Side-chain replacements in a nanobody against a Polyporales Kre9/Knh1-like protein

The target is a yeast cell wall synthesis Kre9/Knh1-like N-terminal domain-containing protein from Polyporales.

Target sequence: MRSVAALLTFAVSAFAYSVTEPSNPTVWTNGDSTEVVSWTKVVTDPANFTIVLVNQHVDPPTQQVLATLVDGSMGSVAVIAPRAVAGQRYQVNLVQDAQHLDSILAQSGEFTITN

Starting nanobody, the first parent sequence (both chains numbered sequentially): QVQLQESGGGLVQAGGSLRLSCAASGRTSSINFMGWFRQAPGKEREFVAAVLWSDGKPYNADSVKGRFTISRDNAKNTVSLQMNSLKPEDTAVYYCAATVERYVEKSSMNYWGQGTQVTVSS

Structure prediction before any mutation:
């Protein structure tokens, strides 16, 4: 008689952070206004990260650190609008730390920054 | 060199309201954000609400959206937190906090008040 032990494993990705804001319809206004970055996480994700504003669709590509050592359990963070060139196809990266900007934990959808 | 003083805490029944105030003194001209965090017994200090100091634009944690309203009184260097529809889960020490940084995160706060107790009875 064969016993089948059903092994129920969650296939949890190593990086399950997901940026929920900004997203495609989001528009950030340059200047002194407050904008929000929001995300979800799972318990196995790194506890903190750095937030980087990027645009890979301009020449040269741009990147700018918005916040460091952000506690992932907060779910969101308010930032003062970045000083950036107005344009389309901006994204936010959640990265491991400021010294590893290419160690991307999550990336937002593309959004617009206007004046 | 910035001092923050909270007031307005107390005991309130569930469904009730309280208004907290925080007065800032000292060298306040460099503050970018001012607002509130809270800490329930045995839990980590968590963000509640903040304003951008220059114009009073508010930002609220999801857990209090629609119930709490933060506002700034520019003439008195104060922020206030109107807390409506209070729940027992809102019981905590509420801390005023301020930062010169361009984002609102627990580790980015430069100045903290001593805290005021809010207790919501069921």
């Amino acid at each position: 008689m064969r016993s089948v032990a059903a092994l129920l494993t969650f296939a949890v990705s190593a990086f399950a952070y997901s940026v929920t804001e900004p997203s495609n319809p989001t528009v950030w206004t340059n200047g002194d206004s407050t904008e929000v970055v929001s995300w979800t996480k799972v318990v196995t994700d790194p506890a903190n990260f750095t937030i980087v504003l990027v645009n890979q669709h301009v020449d040269p590509p741009t990147q700018q650190v918005l916040a460091t050592l952000v506690d992932g359990s907060m779910g969101s963070v308010a930032v003062i609008a970045p000083r950036a060139v107005a344009g389309q196809r901006y994204q936010v990266n959640l990265v491991q730390d400021a010294q590893h900007l290419d160690s991307i934990l999550a990336q937002s959808g593309e959004f617009t920054i206007t004046n | 060199q910035v001092q923050l003083q909270e007031s307005g805490g107390g005991l309130v029944q569930a469904g009730g309201s309280l208004r907290l105030s925080c007065a800032a003194s000292g060298r306040t001209s460099s503050i970018n954000f001012m607002g509130w965090f809270r800490q329930a017994p045995g839990k980590e200090r968590e963000f509640v609400a903040a304003v951008l100091w220059s114009d009073g634009k508010p930002y609220n944690a999801d857990s209090v959206k629609g119930r709490f309203t933060i506002s700034r009184d520019n003439a008195k260097n104060t922020v206030s937190l109107q807390m409506n529809s209070l729940k027992p889960e809102d019981t905590a020490v509420y801390y005023c906090a301020a930062t010169v940084e361009r984002y609102v995160e627990k580790s980015s706060m430069n100045y903290w008040g001593q805290g005021t107790q809010v207790t919501v009875s069921s």

All structures and binding effects described here come from prediction rather than measurement.

1. In the binder's CDR2, Tyr59 rests against target Val36, Val77 and Ala78 and hydrogen-bonds to Ser76. Is complex formation favoured or disfavoured by leucine in place of Tyr59? It is predicted to be disfavoured, so the parent sequence stays. Leucine keeps only the Ala78 contact, although binder Leu52 now reaches target Thr34. The smaller side chain probably cannot span these strands as a flat ring does.

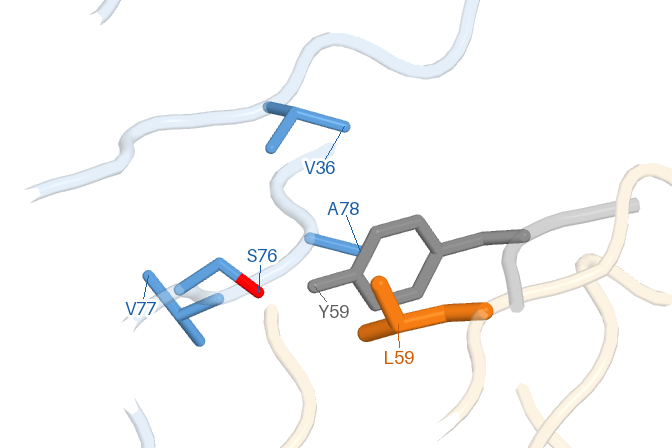
Leucine (orange) in place of binder Tyr59 (gray), with target Val36, Ser76, Val77 and Ala78 (blue). In every panel, a dashed line is a polar contact in that particular model; the text goes by what most predictions agree on, which may be fewer bonds.

2. Arg102, in the binder's CDR3, lies against target Ile80, pairs with its backbone and hydrogen-bonds to the Ala81 backbone, near the like charge of Arg83. Does tryptophan in place of Arg102 help or harm binding? It harms predicted binding greatly and is dropped. No reliable bound arrangement emerges; the bulky indole may fit poorly where flexible arginine lies.

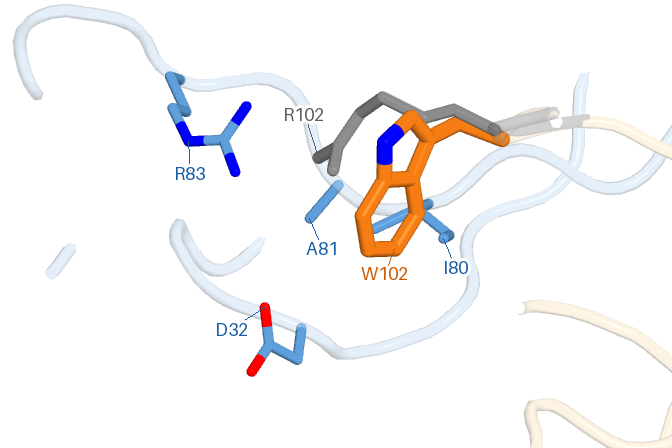
Tryptophan in place of binder Arg102, overlaid on the parent pose near target Ile80, Ala81 and Arg83.

3. Binder Leu52, in CDR2, touches target Ser33 and Ile80, while binder Tyr103, in CDR3, contacts target Ala67 and Val79 and hydrogen-bonds to Thr68. Do phenylalanine in place of Leu52 and aspartate in place of Tyr103 favour or disfavour binding? They strongly disfavour it in the model, and the pair is set aside. The mutant cannot be placed with confidence. A charge beside nonpolar target Val79 could be costly, but the two effects are not separated here.

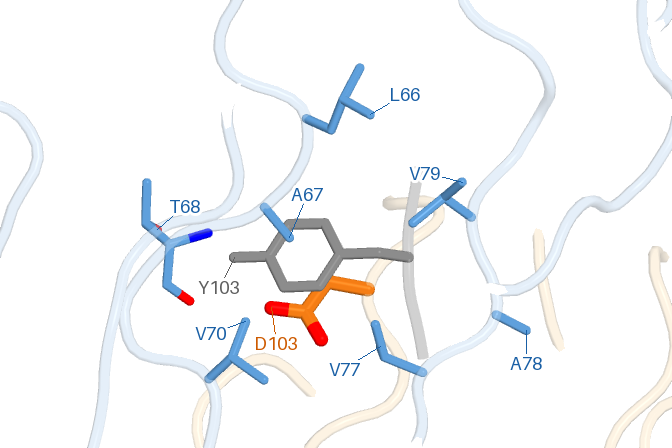
Aspartate in place of binder Tyr103, overlaid on the parent pose near target Ala67, Thr68 and Val79.

4. The same binder residues, beside target Ile80 and Val79 respectively, change again. True or false: with valine in place of Leu52 and leucine in place of Tyr103, the mutant binds less well than the parent sequence? True, it is predicted to bind far less well and is discarded. Its position on the target is uncertain. Both side chains shrink, so lost packing at either site may contribute.

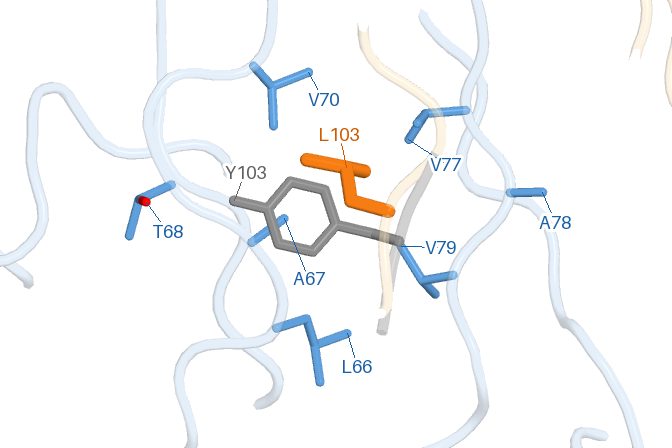
Leucine in place of binder Tyr103, with target Ala67, Thr68 and Val79.

5. Glu105, in the binder's CDR3, touches target Val70 and hydrogen-bonds to the backbone of Asp71, close to that residue's negative charge. Does valine in place of Glu105 impair binding? No, it improves predicted binding and joins the parent sequence. Valine gives up the hydrogen bond but still meets Val70. Removing charge repulsion while keeping a nonpolar contact probably outweighs that loss.

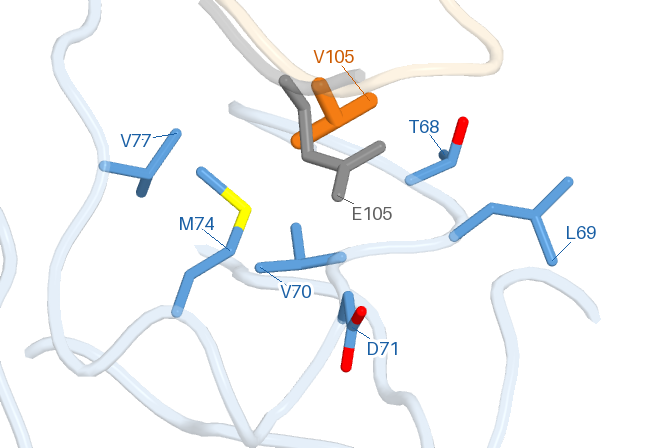
Valine in place of binder Glu105, with target Val70 and Asp71.

6. Binder Arg102 still engages target Ile80 and the backbone of Ala81. With asparagine in place of Arg102, does the binder become less sticky toward the target? Yes, it is predicted to be less sticky, so arginine stays. The packing and backbone pairing with Ile80 survive, and binder Tyr103 gains a contact with target Leu66, but the Ala81 bond disappears. Asparagine is probably too short to make it.

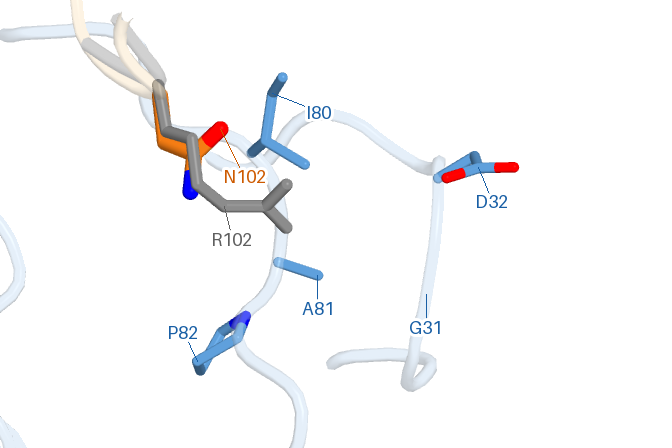
Asparagine in place of binder Arg102, with target Ile80, Ala81 and Pro82.

7. In the current parent sequence, Tyr59 covers target Thr34, Val36 and Ala78 and hydrogen-bonds to Thr34, while Ser107 of CDR3 touches target Leu69. Is complex formation favoured or disfavoured by phenylalanine in place of Tyr59 together with alanine in place of Ser107? It is computed to be favoured, and both are carried forward. Each keeps its packing partners, though the Thr34 hydrogen bond goes. Shedding hydroxyl groups may suit these largely nonpolar neighbours, but neither replacement can take the credit alone.

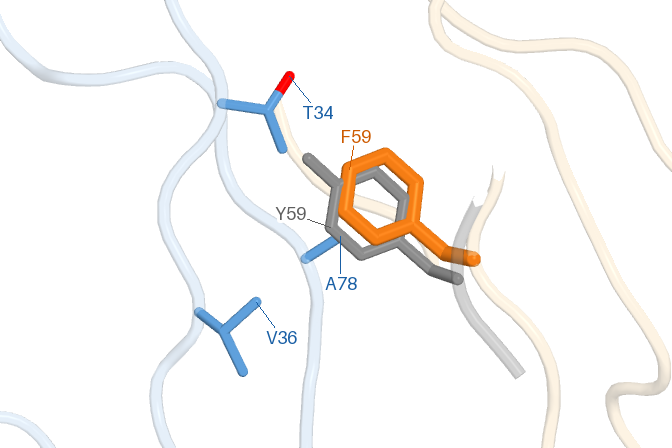
Phenylalanine in place of binder Tyr59, with target Thr34, Val36 and Ala78.

8. Binder Tyr103 now sits against target Ala67, Thr68 and Val79, with a hydrogen bond to Thr68. Does arginine in place of Tyr103 help or harm binding? It harms predicted binding severely, and tyrosine remains. Modelling yields no convincing complex. A long, charged side chain seems ill suited to this mostly nonpolar patch.

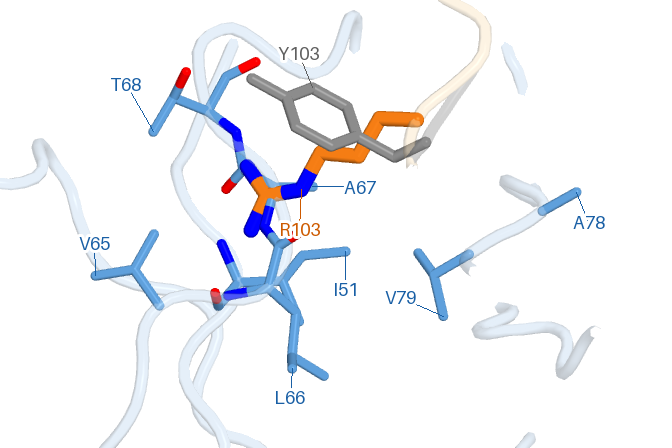
Arginine in place of binder Tyr103, overlaid on the parent pose near target Leu66, Ala67, Thr68 and Val79.

9. Phe33, in the binder's CDR1, leans on target Ile80, and binder Tyr103 on target Ala67, Thr68 and Val79. Do aspartate in place of Phe33 and methionine in place of Tyr103 favour or disfavour binding? They are predicted to disfavour it heavily, and neither is kept. There is no dependable structure to inspect. Putting a charge beside hydrophobic Ile80 is a plausible cause, though methionine may share the blame.

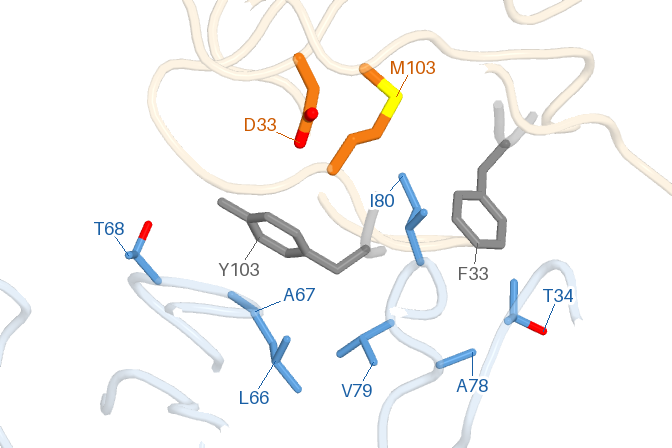
Aspartate in place of binder Phe33 and methionine in place of binder Tyr103, with target Ala67, Thr68, Val79 and Ile80.

10. Binder Tyr103 offers both ring packing and a hydrogen bond to target Thr68. True or false: with phenylalanine in place of Tyr103, the mutant no longer binds as well as the parent sequence? False; predicted binding is about the same, and the parent sequence is retained. The ring still meets target Ala67, Thr68 and Val79 without the hydrogen bond, suggesting that the hydroxyl adds little.

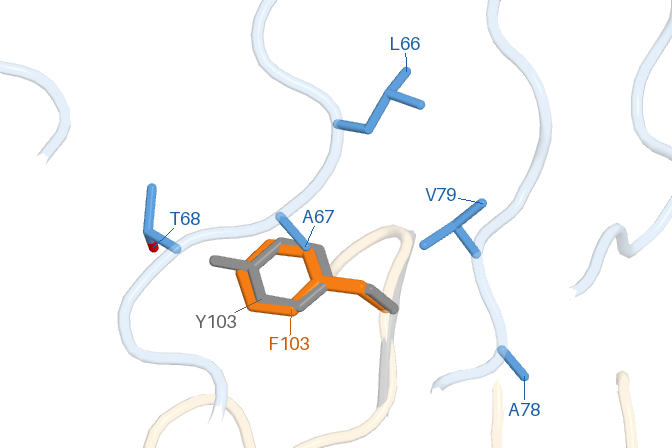
Phenylalanine in place of binder Tyr103, with target Ala67, Thr68 and Val79.

11. Binder Phe33 has target Ile80 as its packing partner. Does leucine in place of Phe33 impair binding? Yes, computed binding is badly impaired, so phenylalanine stays. Leucine also touches Ile80, so the contacts do not explain the loss. The ring's size or shape may matter.

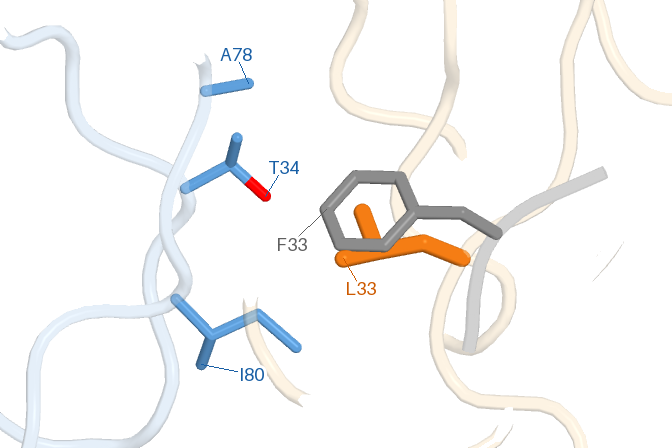
Leucine in place of binder Phe33, with target Thr34, Ala78 and Ile80.

12. Binder Val105 rests on target Val70. With aspartate in place of Val105, does the binder hold the target less tightly? Yes, a weaker hold is predicted, and valine is kept. Aspartate touches Val70 and hydrogen-bonds to the backbone of target Asp71, as glutamate does. Both acids trail valine, which suggests that a negative charge by this loop costs more than the bond returns.

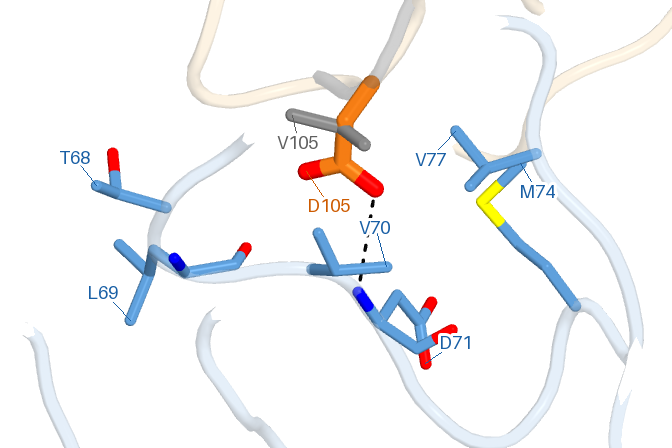
Aspartate in place of binder Val105, with target Val70 and Asp71.

13. Is complex formation favoured or disfavoured by tyrosine in place of Val105, the binder's contact with target Val70? It is strongly disfavoured in the prediction, and the replacement is dropped. The mutant finds no well-defined position on the target. There may be too little room beside this loop for a large ring.

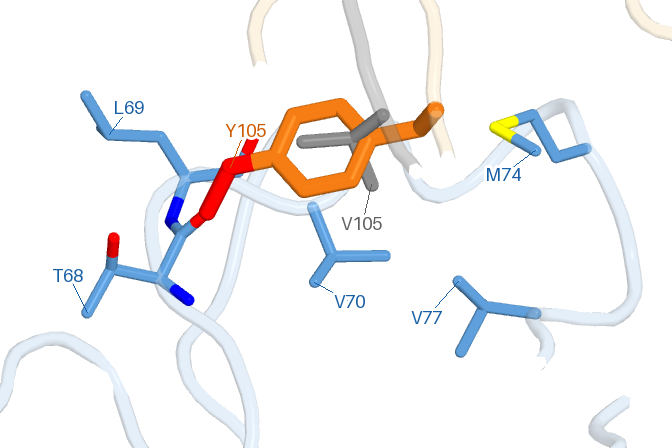
Tyrosine in place of binder Val105, with target Leu69, Val70 and Met74.

14. Binder Phe59 lies across target Thr34, Val36 and Ala78. Does glycine in place of Phe59 help or harm binding? It does great harm to modelled binding, so the ring stays. No trustworthy arrangement of the two proteins results. Glycine removes the side chain that bridges these strands and might also loosen CDR2.

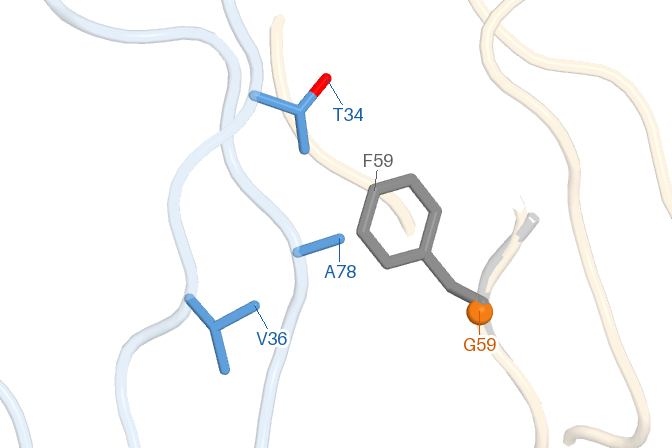
Glycine in place of binder Phe59, overlaid on the parent pose near target Thr34, Val36 and Ala78.

15. Binder Tyr103 contacts target Ala67, Thr68 and Val79, and binder Ala107 contacts target Leu69. Do asparagine in place of Tyr103 and serine in place of Ala107 favour or disfavour binding? They do neither appreciably in the prediction, and the parent sequence stands. Asparagine loses Thr68, keeps Ala67 and Val79, and hydrogen-bonds to the backbone of target Leu66. Serine still touches Leu69, and binder Val104 gains packing against target Ala78. The new contacts may make up for the missing ring.

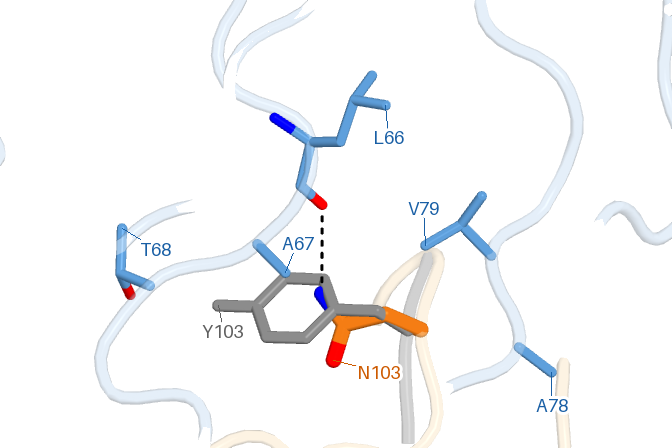
Asparagine in place of binder Tyr103, with target Leu66, Ala67 and Val79.

16. Binder Phe59 bridges target Thr34, Val36 and Ala78. True or false: with leucine in place of Phe59, the mutant binds less well than the parent sequence? True, predicted binding is much weaker, and leucine is not adopted. It touches target Val77 and Ala78 but leaves Thr34 and Val36. New contacts from binder Phe33 to target Ala78 and binder Leu52 to target Thr34 do not compensate, again suggesting that position 59 needs an aromatic ring.

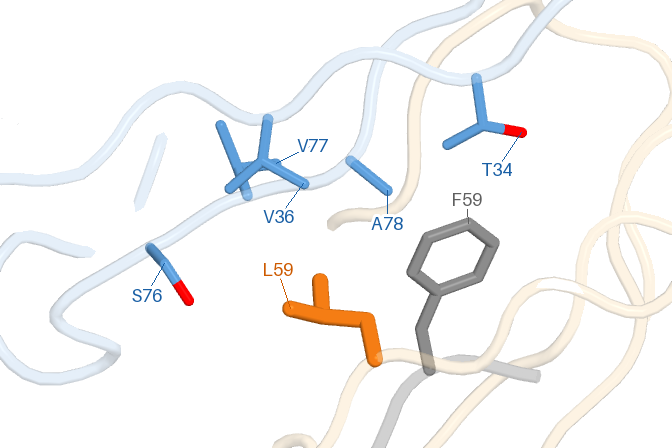
Leucine in place of binder Phe59, with target Thr34, Val36, Val77 and Ala78.

17. Binder Tyr103 meets target Ala67, Thr68 and Val79, while binder Val105 meets target Val70. Does leucine in place of both Tyr103 and Val105 impair binding? Yes, predicted binding falls sharply, and neither replacement is kept. The complex is too uncertain for its contacts to be read. Leucine at binder position 103 also appears in mutant 4, making it a suspect, but neither mutant isolates it.

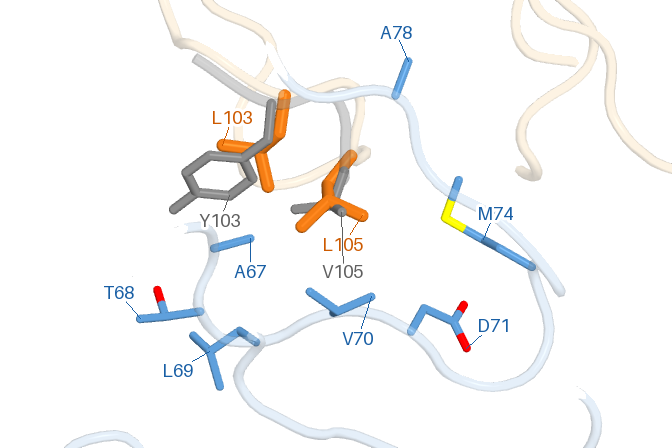
Leucine in place of binder Tyr103 and Val105, with target Ala67, Thr68 and Val70.

18. Val104, in the binder's CDR3, forms a backbone-to-backbone hydrogen bond with target Ala78. With tyrosine in place of Val104, does the binder become less sticky? Yes, it is expected to be less sticky, so valine remains. The bond persists and binder Phe33 gains a contact with Ala78, which leaves the decline unexplained. Perhaps beta-branched valine better supports an extended backbone.

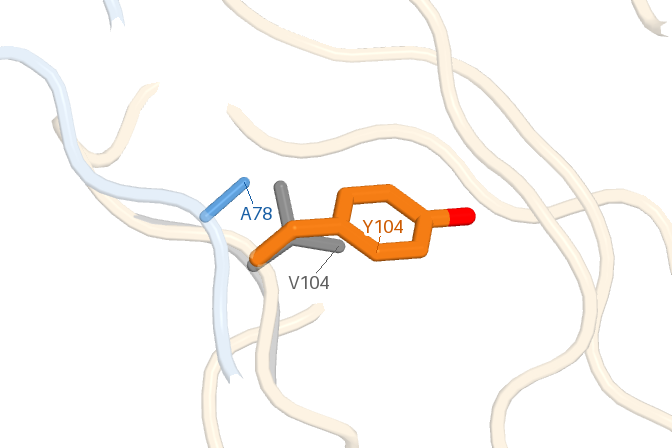
Tyrosine in place of binder Val104, with target Ala78.

19. Binder Leu52 now touches only Ile80 on the target. Is complex formation favoured or disfavoured by phenylalanine in place of Leu52? It is predicted to be favoured, and the replacement is kept. The ring holds on to Ile80 and also reaches target Ser33 and Thr34, probably filling the space more fully. This points to aspartate as the likelier problem in mutant 3, although the parent sequence there differs.

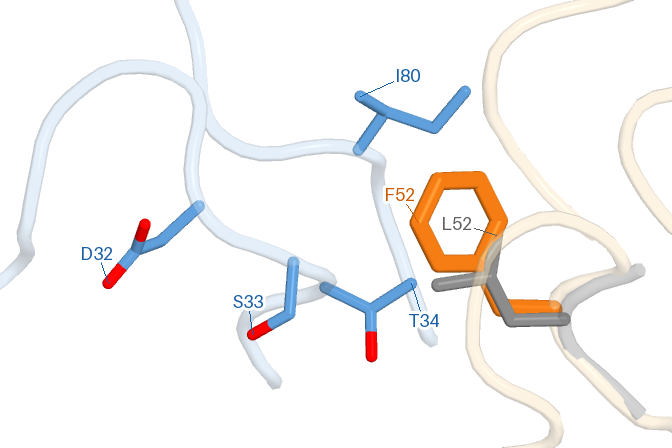
Phenylalanine in place of binder Leu52, with target Ser33, Thr34 and Ile80.

The best design overall carries phenylalanine in place of both Leu52 and Tyr59, valine in place of Glu105 and alanine in place of Ser107. It is predicted to bind far better than the starting nanobody, and its interface is modelled with confidence.

Final sequence: QVQLQESGGGLVQAGGSLRLSCAASGRTSSINFMGWFRQAPGKEREFVAAVFWSDGKPFNADSVKGRFTISRDNAKNTVSLQMNSLKPEDTAVYYCAATVERYVVKASMNYWGQGTQVTVSS

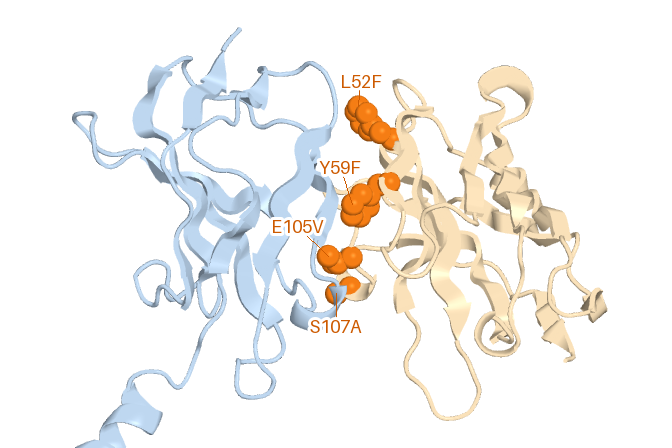
The whole final complex, with the target pale blue, the binder pale orange and the side chains that differ from the start as orange spheres.

The predictions favour aromatic rings at binder positions 33, 52 and 59, covering the target surface around Thr34, Val36, Ala78 and Ile80; leucine does less well at all three. In CDR3 they favour Arg102 and Val104, whose backbones pair with target Ile80 and Ala78, with the arginine also reaching the Ala81 backbone. Binder position 103, against target Ala67 and Val79, accepts tyrosine or phenylalanine, or asparagine when accompanied by Ser107. Compact, nonpolar valine suits position 105 beside target Val70. Alanine at 107 fits against target Leu69, though its own benefit is unproven.

The same predictions argue against acids or tyrosine at binder position 105, tryptophan or asparagine at 102, arginine at 103 and tyrosine at 104. Aspartate, leucine and methionine at 103 are suspect, but appear only alongside other replacements. Overall, they favour well-fitted nonpolar packing around an intact backbone pairing over extra side-chain hydrogen bonds.